# Shaping an antibody interface against ThiS

The starting design is an antibody Fv set against the thiamine biosynthesis protein ThiS from Pseudomonadota.

Target: MSDFITITLNGEHFSTAAQTTLSSLVEQLGMAQGRIAIERNREIVPRSEHAATALENGDVIEIVHAIGGG

Starting design: VH: QVQLVQSGAEVKETGESLNISCKVSGNSNNKFWISWVRQMPGNGLEWMGRILLVISFINYRPSFQGHVTISADKSTSTAYLQWRSLKASDTAMYYCARSPLGPFPGEPSGNMLDIWGQGTMVTVSS VL: EIVMTQSPLTLPVTPGAPASISCRSSQSLVNKHGNIKLDWYLQKPGQSPQLLIYLVSNRASGVPDRFSGSGSGTDFTLKISRVEAEDVGVYYCMQSLELDDFGQGTRLEIK

Backbone model:
């Protein structure tokens, strides 16, 4: 309970563990192999930074298709 | 228990539109993928695409992209497969199937199709 | 897309005999955590497909222990130690590493 945060994921509330990274979230969602782009709080996070980007309570995350994604 | 209940069989003519549905019962959190799988008469299974219900994020197999539309209504936990203009080659059995998400961050989604709907037979006459 | 190739396409088996179905992928199915993303499905006559084995060797709930899976990398095998009449149907392997791709199916028949 105290180890959970709530983010907004593509406009929906989503509870996940504290210290969740973008890469661990993407893996849980089954999107790790896809061509996606991620914005955190309206800023694009390059794929190379996903593993180092820890989420915080109240973060606004947008996952979208990248060019050529499918 | 979770069940996937599909809409009934359809008999259509070429050029008509069609929307078939897959309703998920027994699970209201929408944290799973629904895949659509085609089986043409006498043939094997073909994965067409999937939708993550909680955020309506969609993947298509490239050969199906632009030919069908996958969508969902989160309030009813229902996924849809739609054709704007049917062809005789769309005659097939269509299944929906569920893939659960990973149980924790960092644990990958299984991507296996653990629960299947009963199928919707679509017959398109020319 | 990952091409999944099954053999044989039709497998006639005497009741009580063992059966073996091969599946080969066009590329490795090992993810970055070492899990091998290969599953098996059975479609009995007139029924929806059902999950039989996931992650190469784990039996889904309710699947008898006469079914077993094995393999590594790109080569996988489903074995039935003693075929029963209820095992008749089409068996599909499926890669689940990068979206999903089915093999063409193996029809198991009692001869």
């Amino acid at each position: 309970m105290s180890d959970f945060i709530t983010i907004t994921l593509n406009g929906e509330h989503f509870s996940t563990a504290a210290q969740t990274t973008l890469s661990s979230l993407v893996e849980q969602l089954g999107m790790a192999q896809g061509r996606i782009a991620i914005e955190r709080n309206r800023e694009i996070v390059p794929r190379s930074e996903h593993a180092a980007t820890a989420l915080e309570n109240g973060d606004v995350i947008e996952i979208v298709h990248a060019i050529g994604g499918g | 228990q979770v069940q996937l209940v599909q809409s009934g069989a359809e008999v259509k003519e070429t050029g008509e539109s069609l929307n078939i549905s897959c309703k998920v019962s027994g699970n209201s959190n929408n944290k799973f993928w629904i895949s659509w799988v085609r089986q043409m008469p006498g043939n094997g299974l073909e994965w067409m695409g999937r939708i993550l219900l909680v955020i309506s994020f969609i993947n298509y197999r490239p050969s199906f992209q632009g030919h069908v539309t996958i969508s969902a209504d989160k309030s009813t936990s229902t996924a849809y497969l739609q054709w704007r203009s049917l062809k005789a080659s769309d005659t097939a059995m269509y299944y929906c199937a569920r893939s659960p998400l990973g149980p924790f961050p960092g644990e990958p989604s299984g991507n296996m199709l653990d629960i299947w709907g009963q199928g919707t037979m679509v017959t398109v006459s020319s | 897309e990952i091409v999944m190739t099954q053999s044989p396409l039709t497998l006639p088996v005497t009741p009580g005999a063992p059966a073996s179905i091969s599946c080969r992928s066009s590329q490795s199915l090992v993810n970055k955590h070492g899990n091998i993303k290969l599953d098996w499905y059975l479609q009995k006559p007139g029924q929806s497909p059902q999950l039989l084995i996931y992650l190469v060797s784990n039996r889904a709930s309710g699947v008898p222990d006469r079914f077993s899976g094995s393999g590594s990398g790109t080569d996988f095998t489903l074995k039935i130690s003693r075929v029963e009449a209820e095992d008749v149907g089409v068996y599909y392997c499926m890669q689940s590493l990068e979206l999903d791709d089915f093999g063409q199916g193996t029809r198991l028949e009692i001869k």

Structures and outcomes here are computed rather than measured, with each mutation's effect inferred from the predicted interface. Numbering is sequential along each chain. H: and L: mark the antibody's heavy and light chains, and unprefixed residues belong to the target.

CDR-H2 lies against the target's strands, with H:F57 touching M31, I36 and I63 through H65. CDR-H3 follows the helix from S24 to L29, while CDR-L1 meets E27. Each variant is compared with the parent sequence, the best design so far.

## 1. CDR-H2 and CDR-L3

Q: What happens with F to Y at position H:57 and E to K at L:98?

A: The variant is expected to reduce affinity. Tyrosine hydrogen-bonds to H65 but leaves I36 and I63, suggesting that its hydroxyl suits this nonpolar patch poorly. L:K98 also loosens contact with Q33, so either mutation may contribute.

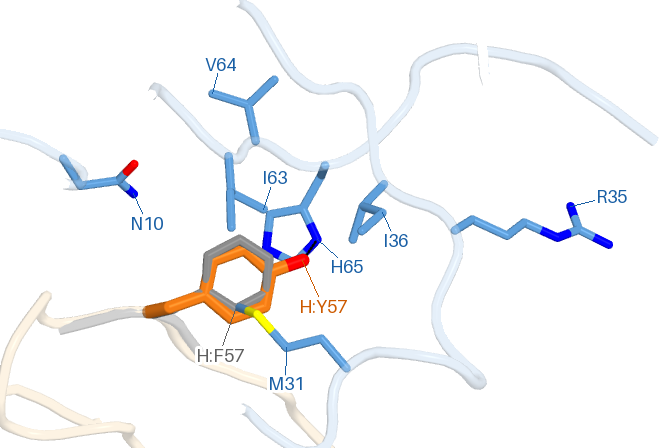
F to Y at H:57 near M31, I63 and H65, with the old side chain gray, the new orange and target residues blue. Each close-up shows one of several predicted models, with close polar atoms joined by dashes; a bond that most other predictions lack is treated as absent in the text.

## 2. CDR-H2 and CDR-H3

Q: What about N to H at position H:59 and G to S at H:106?

A: Affinity is expected to drop sharply. H:59 remains peripheral, but H:106 loses its backbone hydrogen bond to S24. The bond from H:R50 to G30 and the backbone pairing of H:G102 with Q28 also disappear. Serine may disturb a loop shape that glycine allows.

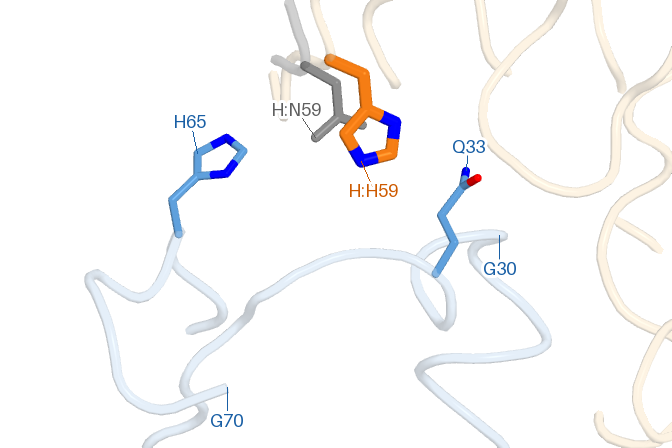
N to H at H:59 near G30, Q33 and H65.

## 3. CDR-H2 and CDR-L1

Q: How do F to M at position H:57 and K to N at L:32 fare?

A: They are expected to reduce affinity greatly. Methionine keeps M31 and I63 but gives up the rest of the ring's footprint. L:32 trades its E27 salt bridge for a hydrogen bond to Q33, and the antibody shifts, separating H:R50 from G30.

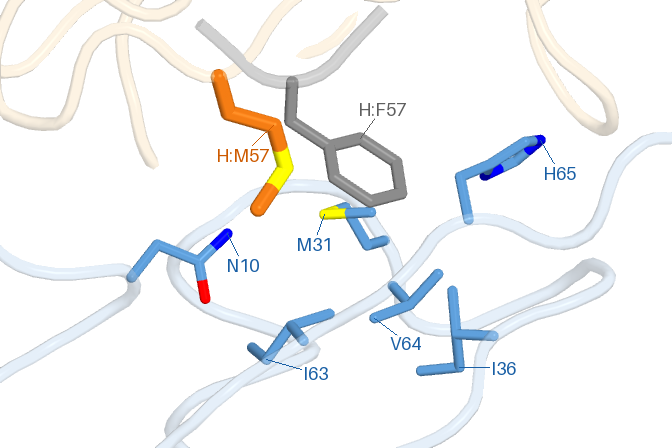
F to M at H:57 near M31, I36 and I63.

## 4. Across the heavy-chain loops

Q: What follows from K to M at position H:31, F to D at H:57, I to E at H:58 and P to Q at H:108?

A: A large loss of affinity is predicted. No reliable binding arrangement emerges, so the new contacts are unknown. Placing a carboxylate where phenylalanine covered nonpolar side chains is a plausible cause.

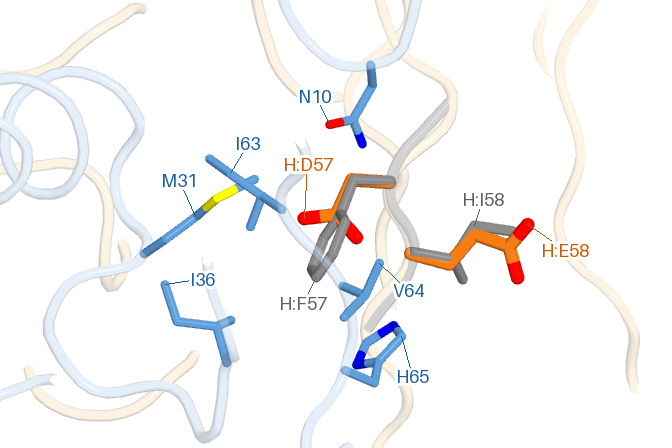
F to D at H:57 and I to E at H:58, overlaid on the parent's pose near M31, I63 and H65.

## 5. CDR-H3

Q: What do L to I at position H:101 and E to D at H:107 do?

A: Together they are expected to enhance affinity. Leucine touched L29, whereas isoleucine, branching closer to the backbone, also reaches F14. That wider hydrophobic contact may offset lost contacts from H:S109 and L:K32 to E27. H:107 still only brushes the helix. This variant becomes the parent sequence.

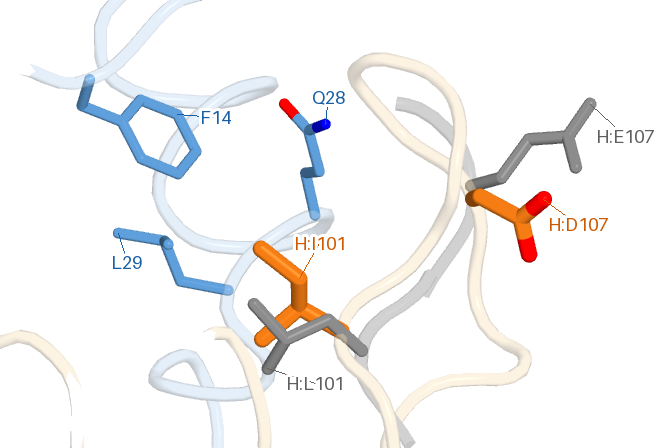
L to I at H:101 and E to D at H:107, with F14, Q28 and L29.

## 6. Across the heavy-chain loops

Q: What about K to R at position H:31, R to Y at H:50, I to V at H:58 and P to S at H:105?

A: Expected affinity falls steeply. H:R31 adds a bond to the S15 backbone, and H:V58 preserves the backbone bond to H65. However, tyrosine lacks arginine's hydrogen bonds to G30 and Q33, and serine abandons proline's contacts with A17, T20 and S24. The H:G102 and H:G106 bonds to the helix break too.

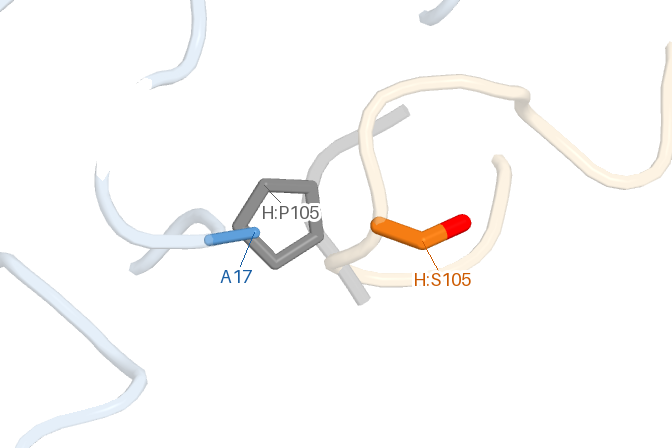
P to S at H:105 near A17, with the parent overlaid on the variant's pose.

## 7. CDR-H3 and CDR-L3

Q: How does the design respond to G to A at position H:102, F to Y at H:104, P to N at H:105 and D to N at L:100?

A: Predicted affinity is about unchanged, and the parent sequence stays. H:105 again lets go, and L:100 loses its bond to Q33. Yet H:A102 keeps the backbone pairing with Q28, and H:Y104 settles against F4 and A17, perhaps compensating for the proline.

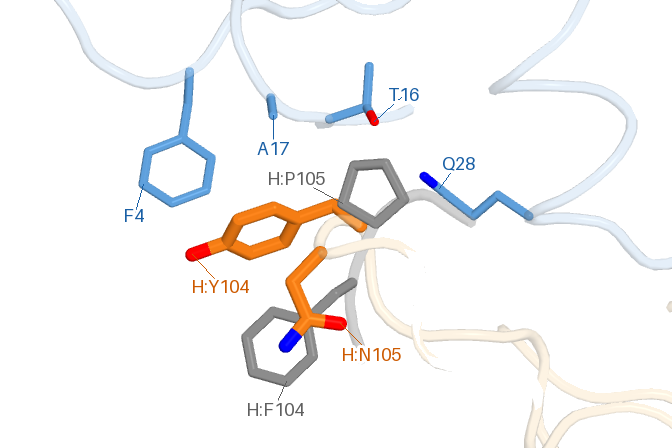
P to N at H:105 and F to Y at H:104 near F4, A17 and Q28, with the parent overlaid on the variant's pose.

## 8. CDR-H2

Q: What happens with F to G at position H:57 and I to M at H:58?

A: The pair is expected to reduce affinity severely, and the model cannot place the antibody with confidence. H:58 bound H65 through its backbone, which methionine could also offer, so removing the H:57 ring is the likelier cause.

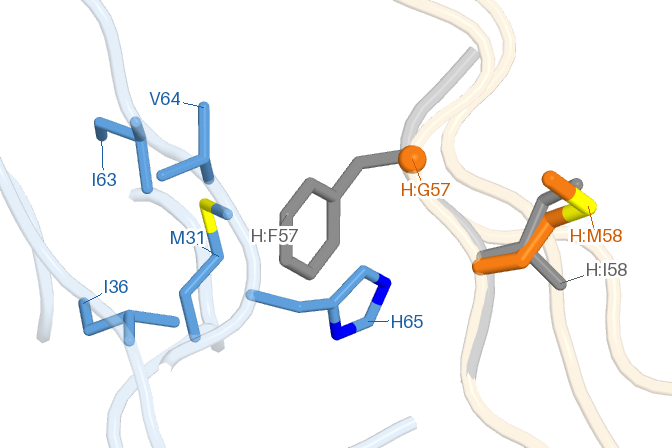
F to G at H:57 and I to M at H:58, overlaid on the parent's pose near M31, I36 and H65.

## 9. CDR-H2

Q: What comes of R to Q at position H:50 and L to Q at H:52?

A: Much weaker binding is predicted. The shorter, uncharged H:Q50 holds neither G30 nor Q33. Previously marginal, H:52 now hydrogen-bonds to the L29 backbone, but H:W33 loses its own bond there and the antibody shifts.

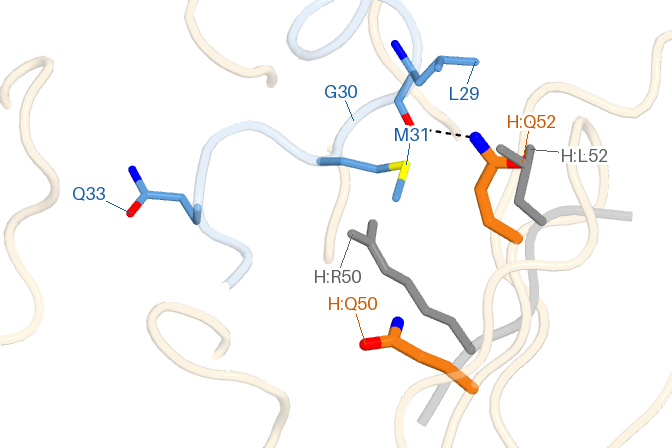
R to Q at H:50 and L to Q at H:52, with L29, G30 and Q33.

## 10. CDR-H1 and CDR-H2

Q: How do W to M at position H:33 and N to S at H:59 fare?

A: They are expected to reduce affinity. Methionine still touches G30 but loses M31, and it has no ring NH to donate to the L29 backbone. H:R50 also releases G30. Since H:59 only grazes H65 either way, losing tryptophan probably matters more.

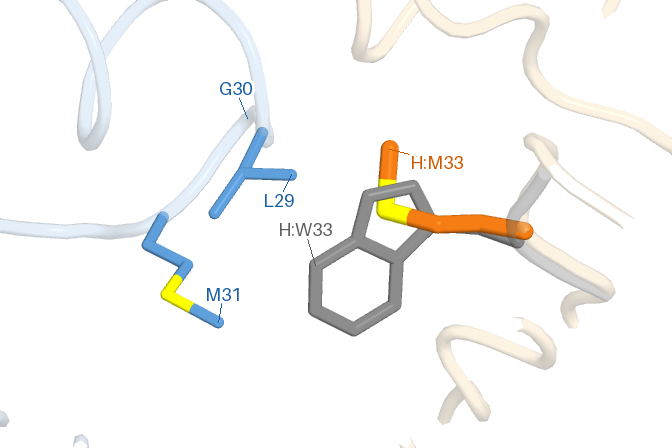
W to M at H:33 beside L29, G30 and M31.

## 11. CDR-H3

Q: What follows from P to D at position H:103 and S to A at H:109?

A: Affinity is expected to rise. H:109, previously disengaged, regains a backbone hydrogen bond with E27, and H:P108 rests against that residue. H:103 remains at the fringe of Q28, and H:I101 slips off F14. A better-seated loop may explain the gain. Both mutations join the parent sequence.

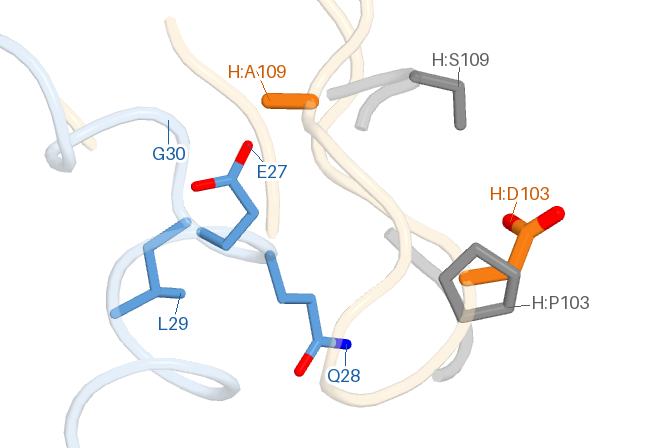
S to A at H:109 and P to D at H:103, with E27, Q28 and L29.

## 12. Heavy- and light-chain loops

Q: What about V to L at position H:54, P to L at H:100, H to N at L:33 and L to H at L:97?

A: This variant is expected to enhance affinity and becomes the parent sequence. The longer H:L54 rests on F14, which valine only skimmed, and H:R50 bonds to Q33. L:33 gives up its E27 hydrogen bond, H:100 makes no lasting contact, and L:97 stays marginal. The added hydrophobic contact may help, though no mutation is isolated.

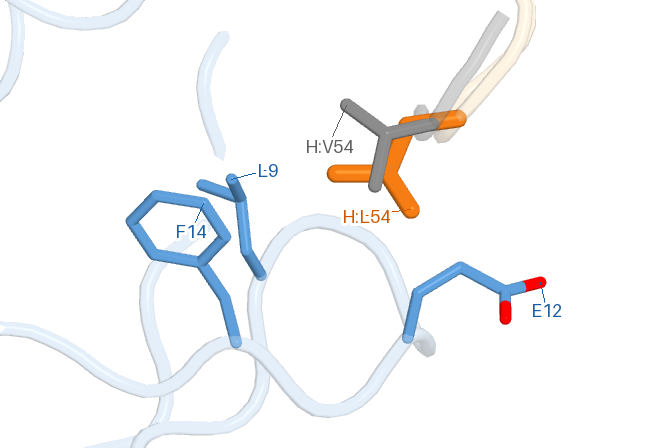
V to L at H:54 near L9, E12 and F14.

## 13. Across the heavy-chain loops

Q: What is the effect of K to L at position H:31, F to I at H:57, N to Y at H:59 and G to P at H:102?

A: A steep decline in affinity is expected. H:31 keeps F14, and H:Y59 gains M31 and G34, but H:I57 loses I36, I63 and V64. Proline, which has no backbone NH, forfeits the backbone pairing with Q28.

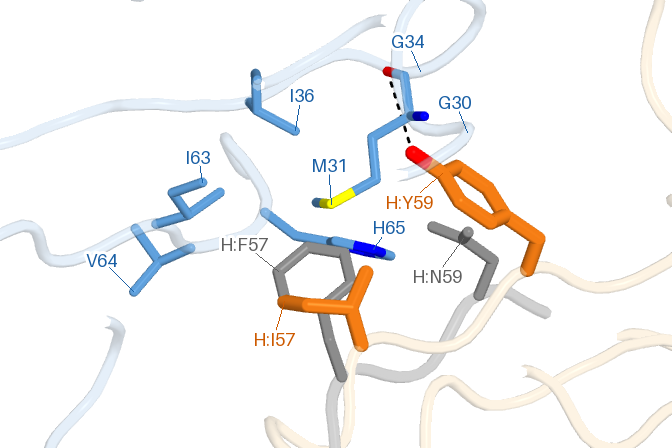
F to I at H:57 and N to Y at H:59, with M31, G34 and H65.

## 14. CDR-H3

Q: What do F to L at position H:104 and D to T at H:107 do?

A: They are expected to leave affinity much the same, so neither is kept. Both positions only skim the helix, before and after. H:P105 moves from T20 and S24 toward F4 and T16, suggesting that the loop tip has alternative resting places.

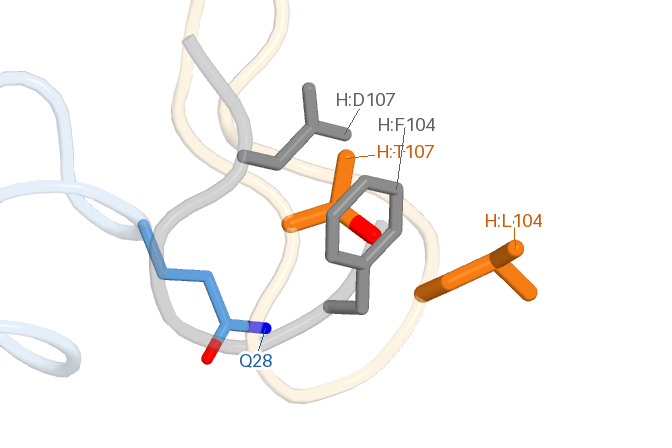
D to T at H:107 and F to L at H:104 beside Q28.

## 15. CDR-H2 and CDR-H3

Q: What happens with I to M at position H:55, F to G at H:57, I to H at H:101 and D to A at H:103?

A: The combination is expected to reduce affinity greatly, and its placement is uncertain. It alters the side chains covering L9, F14 and L29, but the missing H:57 ring, shared with variant 8, may be enough.

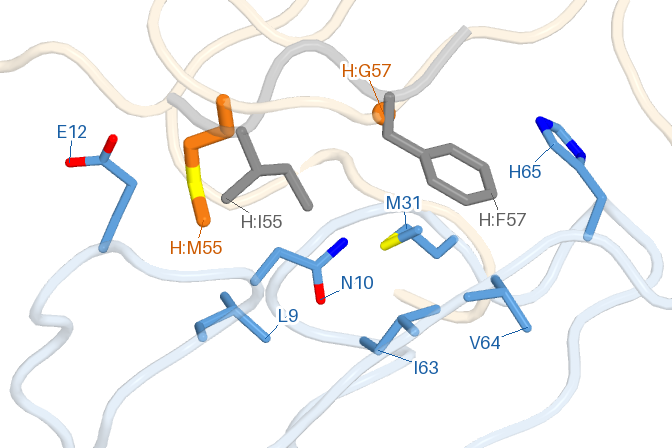
F to G at H:57 and I to M at H:55, overlaid on the parent's pose near L9, M31 and I63.

## What the predictions favor

The best design is variant 12, which also carries the mutations of variants 5 and 11. Its interface is confidently modelled, and its predicted affinity is far above that of the start.

Final design: VH: QVQLVQSGAEVKETGESLNISCKVSGNSNNKFWISWVRQMPGNGLEWMGRILLLISFINYRPSFQGHVTISADKSTSTAYLQWRSLKASDTAMYYCARSLIGDFPGDPAGNMLDIWGQGTMVTVSS VL: EIVMTQSPLTLPVTPGAPASISCRSSQSLVNKNGNIKLDWYLQKPGQSPQLLIYLVSNRASGVPDRFSGSGSGTDFTLKISRVEAEDVGVYYCMQSHELDDFGQGTRLEIK

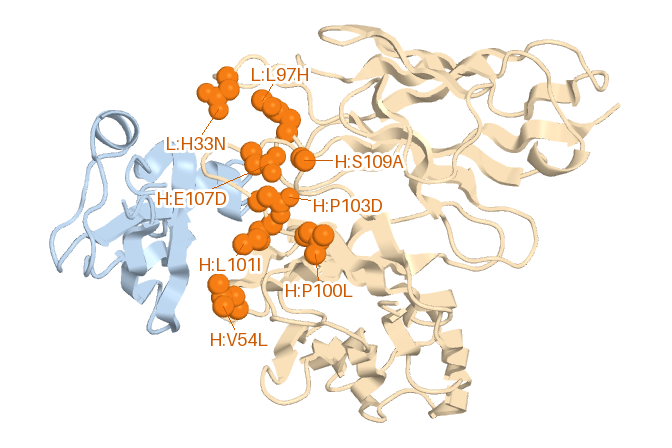
The final complex, with the target pale blue, the antibody pale orange and side chains that differ from the start as orange spheres.

The predictions favor phenylalanine at H:57, spanning M31, I36 and I63 through H65. They also favor aliphatic side chains at H:54, H:55 and H:101, covering L9, F14 and L29. Tryptophan at H:33 and arginine at H:50 supply hydrogen-bond donors to the L29 and G30 backbone, while a small residue at H:102 pairs with Q28. In the final model, H:K74 and L:K37 form salt bridges with E12 and E27.

Because mutations came in groups, these preferences are inferences. H:104, H:105 and H:107 appear adaptable in some combinations. The changes to avoid are replacing the H:57 ring, stripping the donors from H:33 or H:50, and disrupting the backbone pairing with Q28.